Engineer: What surface does this nanobody cover on ThiS, the thiamine biosynthesis protein from a Candidatus Bathyarchaeota archaeon?

The target: MSKEERIQPVKIIIPKNEKSLRNLLKENNVLIQVKNGHRIVLMEGKSLTDLDQVIPLGKKIVVISFSVLGGG

The starting nanobody: QVQLVESGGGLVQAGGSLRLSCAASGYSSSVVFIGWFRQAPGKEREGVAAMALDTDYMLYADSVKGRFTISRDKGKNTVYLQMDSLKPEDTATYYCAAFTSVSPDNFYIHWGQGTQVTVSS

Folding the sequences together gives this model.
Amino acid sequence: MSKEERIQPVKIIIPKNEKSLRNLLKENNVLIQVKNGHRIVLMEGKSLTDLDQVIPLGKKIVVISFSVLGGG
Amino acid sequence: QVQLVESGGGLVQAGGSLRLSCAASGYSSSVVFIGWFRQAPGKEREGVAAMALDTDYMLYADSVKGRFTISRDKGKNTVYLQMDSLKPEDTATYYCAAFTSVSPDNFYIHWGQGTQVTVSS
């Protein structure tokens, strides 16, 4: 029987100007953890894996820890 | 309701292989990742491998890279973990988990009941 837990993001990023996902993650000190697979990145409920994609102004980026997903 | 059932655990000698299966039902478009976590006695639960369902992007813990492979059968809603070159340190209860994004601010993880993997020297 499955058990459900609510997850809190490690970081929420709302860009103040249009820029690459790479630059957003770097500015927020999470780029390394995303590159090594310890963190996942979501926008509008979908995973983002292309670091060079351009993120529009005001779009919420959510970063979640892979290694502590579901951890207490 | 997402339901997850693990199978494939067991006792194996070091250097051996096991293949875990996770049968998932009750899928919705809110499920973003399906993956595997493990917990040894006295330790925190840790992520092992996960797969993004929209892109098939794969994540692995550093400790299992090159030894474990996550995959899925798109037609059967089943996710697999192939575990090769097993070490005693891999001994743990392995859980299948589904990560869901219900809205921009609501994220959940759904856990299976777990399957035991024991690696003897």
């Amino acid at each position: 029987m499955s058990k459900e837990e609510r997850i809190q993001p490690v970081k929420i990023i709302i860009p103040k100007n249009e820029k690459s996902l790479r630059n957003l993650l770097k500015e927020n000190n999470v780029l390394i953890q995303v590159k090594n697979g310890h963190r996942i990145v979501l926008m509008e409920g979908k995973s983002l894996t292309d670091l060079d994609q351009v993120i529009p102004l005001g779009k919420k980026i959510v970063v979640i820890s892979f290694s502590v997903l579901g951890g207490g | 309701q997402v339901q997850l059932v693990e199978s494939g655990g067991g006792l194996v000698q070091a250097g051996g292989s096991l293949r875990l299966s996770c049968a998932a039902s009750g899928y919705s478009s809110s499920v973003v990742f399906i993956g595997w976590f493990r917990q040894a006695p006295g330790k925190e639960r840790e992520g092992v491998a996960a797969m993004a369902l929209d892109t098939d992007y794969m994540l692995y813990a550093d400790s299992v890279k090159g030894r474990f492979t996550i995959s899925r059968d798109k037609g059967k809603n089943t996710v697999y973990l192939q575990m090769d070159s097993l070490k005693p340190e891999d001994t743990a209860t392995y859980y299948c988990a589904a990560f869901t994004s219900v809205s921009p601010d609501n994220f959940y993880i759904h856990w299976g009941q777990g399957t035991q993997v024991t690696v003897s020297s």

Analyst: It covers the target's N-terminal strand, a hydrophobic patch including I7, I40, L42 and I64, and loops around S47 and F66. Numbering is sequential along each chain, with no antibody scheme. All structures and binding changes here are computational predictions, not observations.

Engineer: What happens in round one, with A52L in CDR2 and I109M in CDR3?

Analyst: The pair gives a large predicted gain and becomes the incumbent. A52 only grazes the target's S47, whereas the longer leucine reaches its I40. Methionine keeps isoleucine's backbone hydrogen bond to the target's E5 and its packing against I7 and L69. The added hydrophobic contact may help, but neither substitution is tested alone.

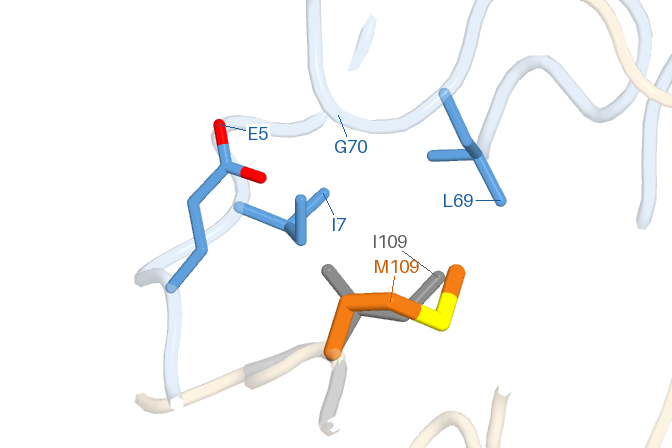
I109M beside target E5, I7 and L69, with the old side chain gray, the new one orange and target residues blue. Throughout, dashed lines are the polar contacts of just the one model drawn; the text goes by what most predictions agree on, which may be fewer bonds.

Engineer: What about S101N and F107L, both in CDR3?

Analyst: They are predicted to weaken binding greatly. N101 sits closer against the target's G45 than serine does. Leucine keeps the backbone bond to the target's I7 but loses the phenyl ring's packing against P9, L42 and V62, probably leaving that hydrophobic patch underfilled.

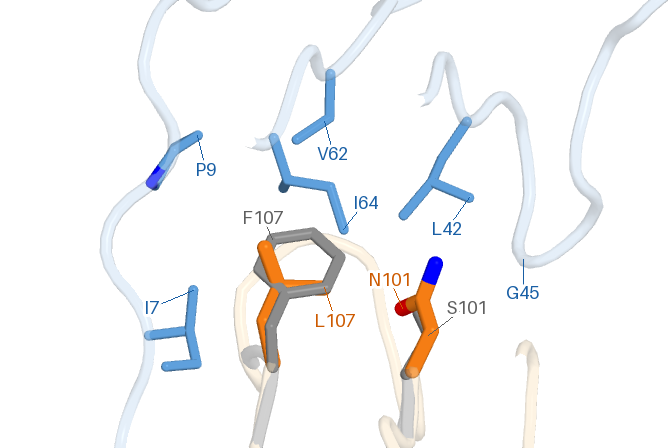
F107L and S101N with target I7, P9, L42, G45 and V62.

Engineer: And F107L with P104V in CDR3 and D54G in CDR2?

Analyst: Expect a much weaker binder. L107 has no steady contact, G54 gives up aspartate's light touch on the target's K46 and S47, and V104, like proline, only skims the surface. The nanobody's D105 also loses its salt bridge to the target's K60, suggesting that CDR3 shifts.

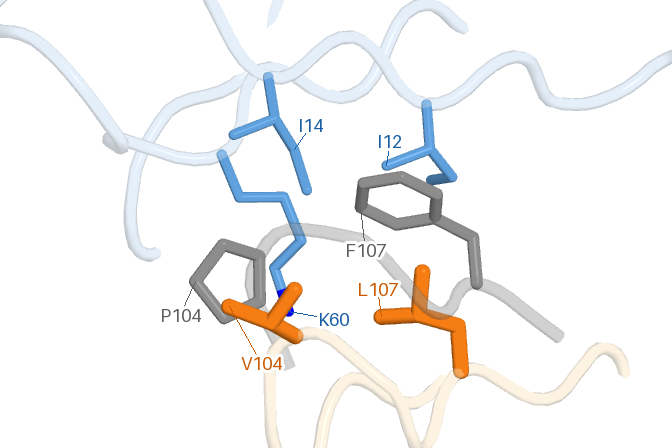
F107L and P104V near target I12, I14 and K60, with the old binder laid onto the new pose.

Engineer: How does reverting with L52A fare alongside F99Y in CDR3?

Analyst: It is a large predicted loss, with no reliable docking. In the incumbent, L52 touches the target's I40, while F99 lies against I7, L42 and I64. Tyrosine's hydroxyl may be costly among those nonpolar groups, though shortening L52 could contribute.

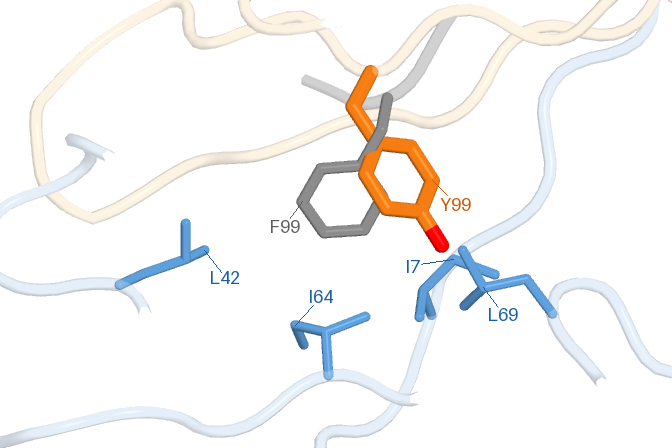
F99Y near target I7, L42 and I64, with the variant laid onto the earlier pose.

Engineer: Suppose F99L comes with V32M in CDR1 and Y57L in CDR2?

Analyst: That variant is predicted to bind far more weakly, and its placement is uncertain. The incumbent's V32 and Y57 rest on the target's L42 and T49, respectively. Leucine keeps position 99 nonpolar, so shape may matter too, but the effects cannot be separated.

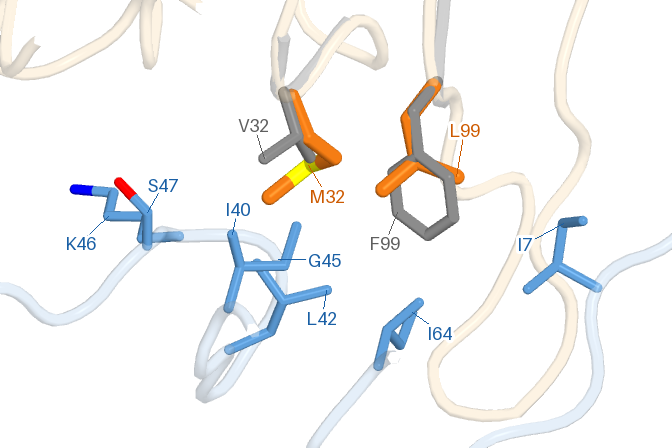
F99L and V32M with target I7, L42, S47 and I64.

Engineer: What do D105T and Y108I do in CDR3?

Analyst: They are predicted to strengthen binding and form the new incumbent. Threonine trades a backbone hydrogen bond to the target's R6 and the K60 salt bridge for packing against I12. Isoleucine keeps tyrosine's contact with the target's E4 but drops R6, and the nanobody's F107 now reaches the target's I64. Better nonpolar packing may outweigh the lost polar bonds.

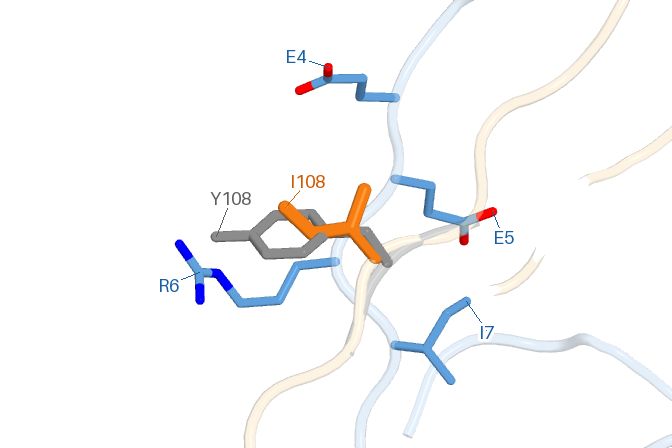
Y108I beside target E4, E5, R6 and I7.

Engineer: Then F107W and I108R?

Analyst: This is expected to be a much weaker binder, without a trustworthy pose. Tryptophan may be too bulky where F107 fits among the target's P9, L42, V62 and I64. Arginine could in principle pair with the target's E4, which I108 touches, but nothing shows that it does.

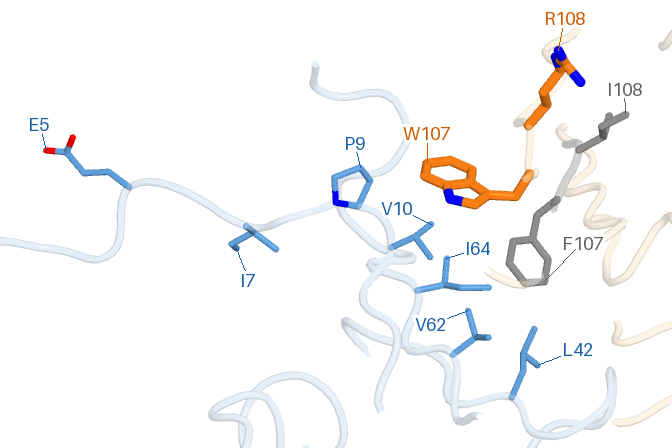
F107W and I108R with target E5, I7, P9, L42, V62 and I64.

Engineer: How about S29T in CDR1, L59V in CDR2 and F99N?

Analyst: The predicted loss is large, and no convincing complex emerges. S29 only brushes the target's K46, while L59 rests on I40, which valine may not reach. Polar asparagine seems a poor replacement for F99's ring against the target's I7 and I64.

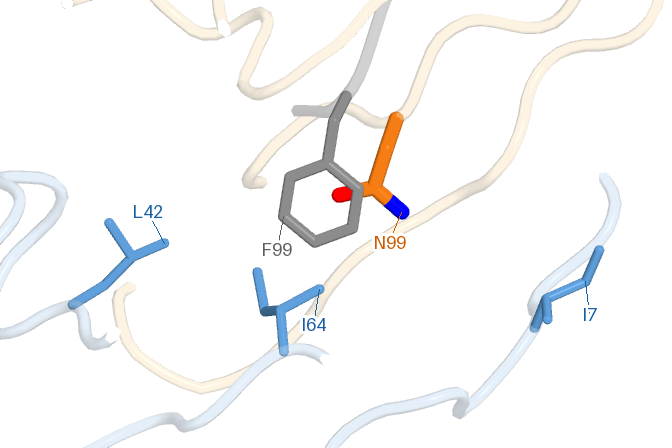
F99N with target I7, L42 and I64.

Engineer: What if F107L is paired with Y57F?

Analyst: They are predicted to weaken binding sharply. F57 keeps tyrosine's contact with the target's T49. L107 holds on to the target's I7 and P9 but loses L42, V62 and I64. Since removing a hydroxyl at 57 changes little, the missing ring is the likelier cause.

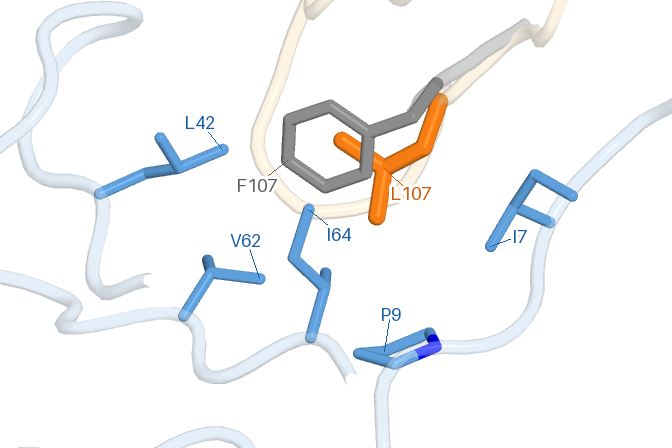
F107L with target I7, P9, L42, V62 and I64.

Engineer: What comes of S30N in CDR1 with M109K?

Analyst: A large predicted loss. Position 30 has no steady contact either way. Lysine keeps methionine's contacts with the target's E5 and I7 and adds a salt bridge to E5, but framework hydrogen bonds to the target's S2, H38 and S67 disappear. Putting a charge beside nonpolar I7 may cost more than the bridge returns.

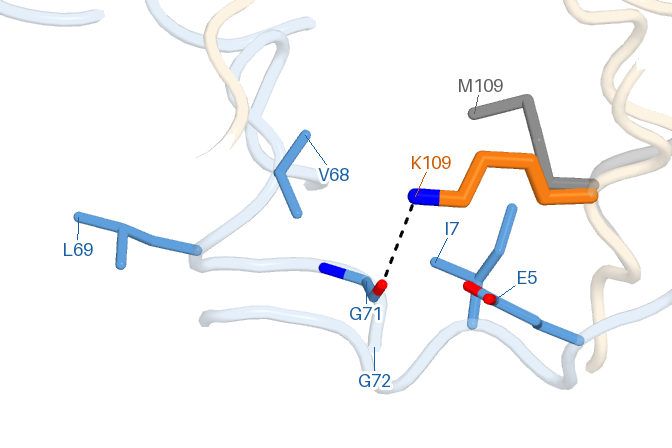
M109K with target E5, I7, V68 and L69.

Engineer: And F33V in CDR1 with D54Q?

Analyst: Binding is predicted to be far weaker, with no dependable pose. F33 covers the target's I40, which valine may be too short to do. Glutamine removes a negative charge near the target's K46, although D54 only grazes it.

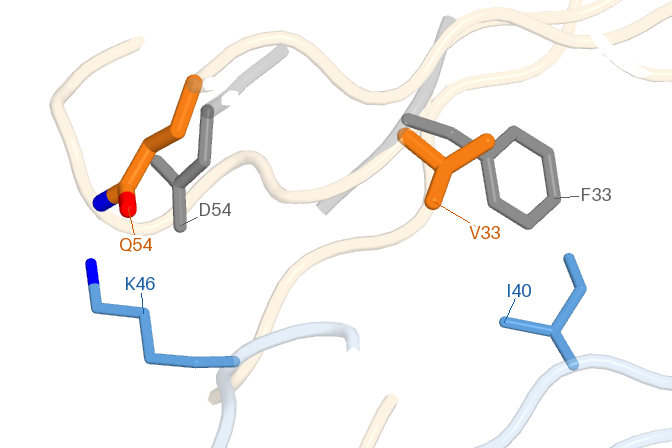
F33V and D54Q near target I40 and K46, with the variant laid onto the earlier pose.

Engineer: Where do F99G and I108L lead?

Analyst: To a large predicted loss and an unresolved pose. Swapping leucine for isoleucine beside the target's E4 is conservative, whereas glycine removes the whole side chain facing I7 and I64, plausibly leaving a cavity.

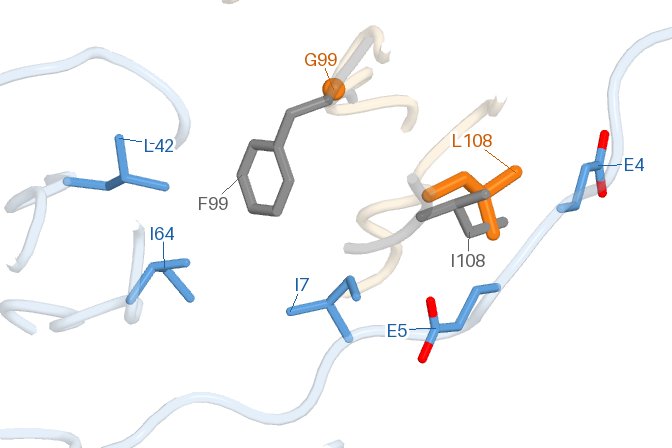
F99G and I108L near target E4, I7 and I64, with the variant laid onto the earlier pose.

Engineer: What about F33L, A50L in CDR2 and P104G?

Analyst: The variant is expected to be a far weaker binder and cannot be placed reliably. The incumbent's F33, A50 and P104 meet the target's I40, F66 and E44, respectively. Losing a ring, crowding F66 or loosening CDR3 could each be responsible.

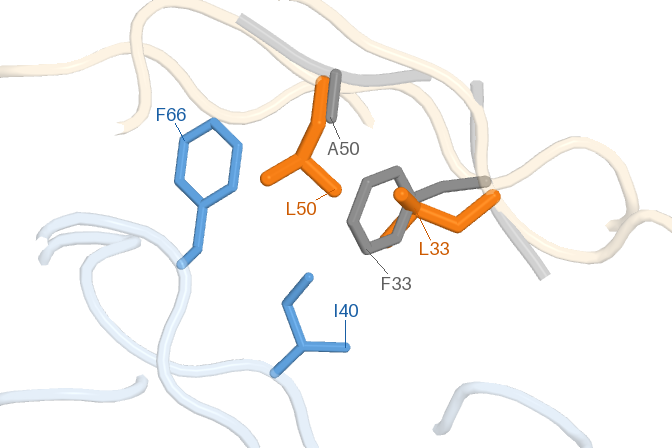
F33L and A50L near target I40 and F66, with the variant laid onto the earlier pose.

Engineer: How do L52N, I108Y and M109Y fare?

Analyst: They are predicted to weaken binding heavily, leaving the docking uncertain. Asparagine replaces a leucine now resting on the target's S47. Tyrosine at 108 is accommodated in earlier designs, but at 109 its rigid ring may not fit where flexible methionine meets the target's I7.

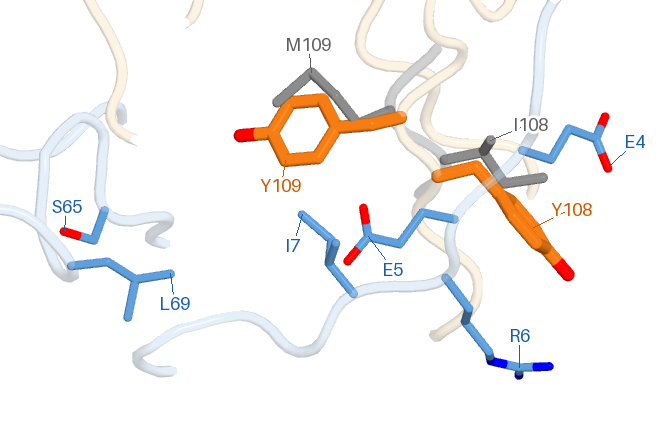
M109Y and I108Y with target E4, E5, R6, I7 and L69.

Engineer: And V32I, Y57K and P104D?

Analyst: This design is predicted to bind more tightly and takes over as incumbent. Isoleucine's extra carbon turns a glancing touch on the target's L42 into packing. K57 keeps the T49 contact, while D104 sits more loosely against the target's E44 than proline. The nanobody's D54 gains a hydrogen bond to the backbone of the target's S47, and its L59 reaches the target's F66. The fit looks snugger, though the credit cannot be divided.

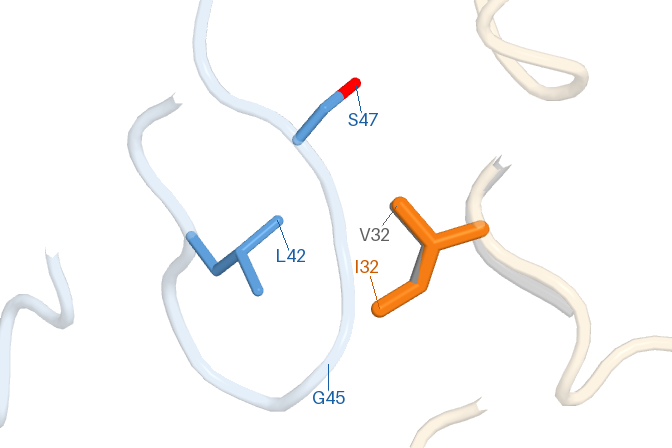
V32I with target L42, G45 and S47.

Engineer: What follows from A50I, D104N and I108Y?

Analyst: A large predicted loss. Position 104 stays loosely engaged, and tyrosine adds the target's R6 to the E4 contact. I50 meets the target's L69 instead of F66, while the nanobody's F37, E44 and L59 lose their respective contacts with L69, V68 and F66. The bulk at 50 may displace that target loop.

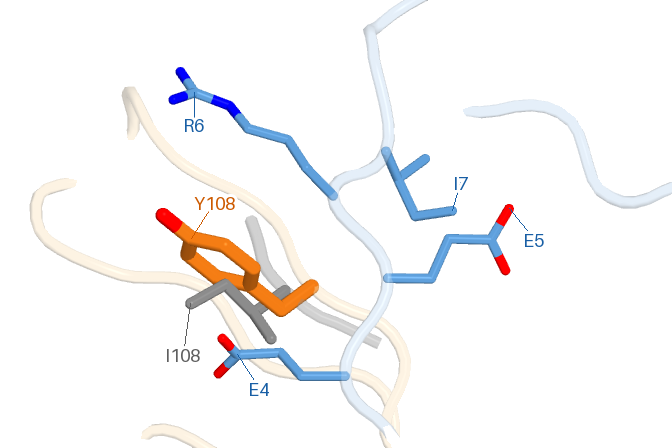
I108Y beside target E4, E5, R6 and I7.

Engineer: What about D54S with V102N in CDR3?

Analyst: It is predicted to bind much more weakly, with no credible pose. V102 has no steady contact, whereas D54 hydrogen bonds to the target's S47, including its backbone. Serine may be too short to do so, though N102 could also disturb its own loop.

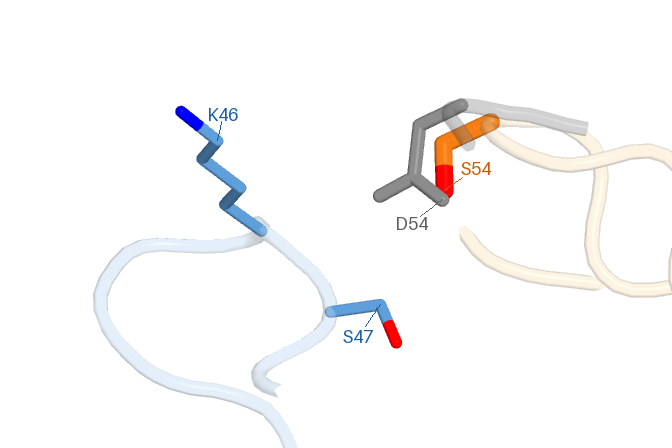
D54S beside target K46 and S47.

Engineer: Which design comes out best, and what does this target want?

Analyst: The round fifteen design, which carries V32I, A52L, Y57K, P104D, D105T, Y108I and I109M. It has a confidently modelled interface and is predicted to bind far more tightly than the start.

Its sequence: QVQLVESGGGLVQAGGSLRLSCAASGYSSSVIFIGWFRQAPGKEREGVAAMLLDTDKMLYADSVKGRFTISRDKGKNTVYLQMDSLKPEDTATYYCAAFTSVSDTNFIMHWGQGTQVTVSS

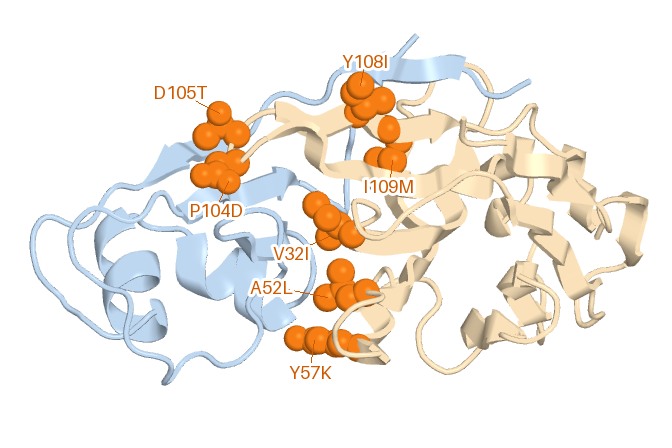
The whole final complex, target pale blue and binder pale orange, with side chains that differ from the start as orange spheres.

Analyst: The predictions favor phenylalanines at nanobody positions 99 and 107 over the target's hydrophobic patch, with the backbones of F107, M109 and W111 bonded along its N-terminal strand. Around that core, they favor F33 on the target's I40, aliphatic side chains at 32, 52, 108 and 109, threonine at 105, and D54 bonded to the target's S47. Small A50, with F37 and L59, accommodates the target's F66, while position 57 accepts tyrosine or lysine.

They argue against resizing either core phenylalanine or making 99 polar, adding bulk at 50, shrinking 33, or placing a charge at 109. These preferences are inferences, since every round combines substitutions.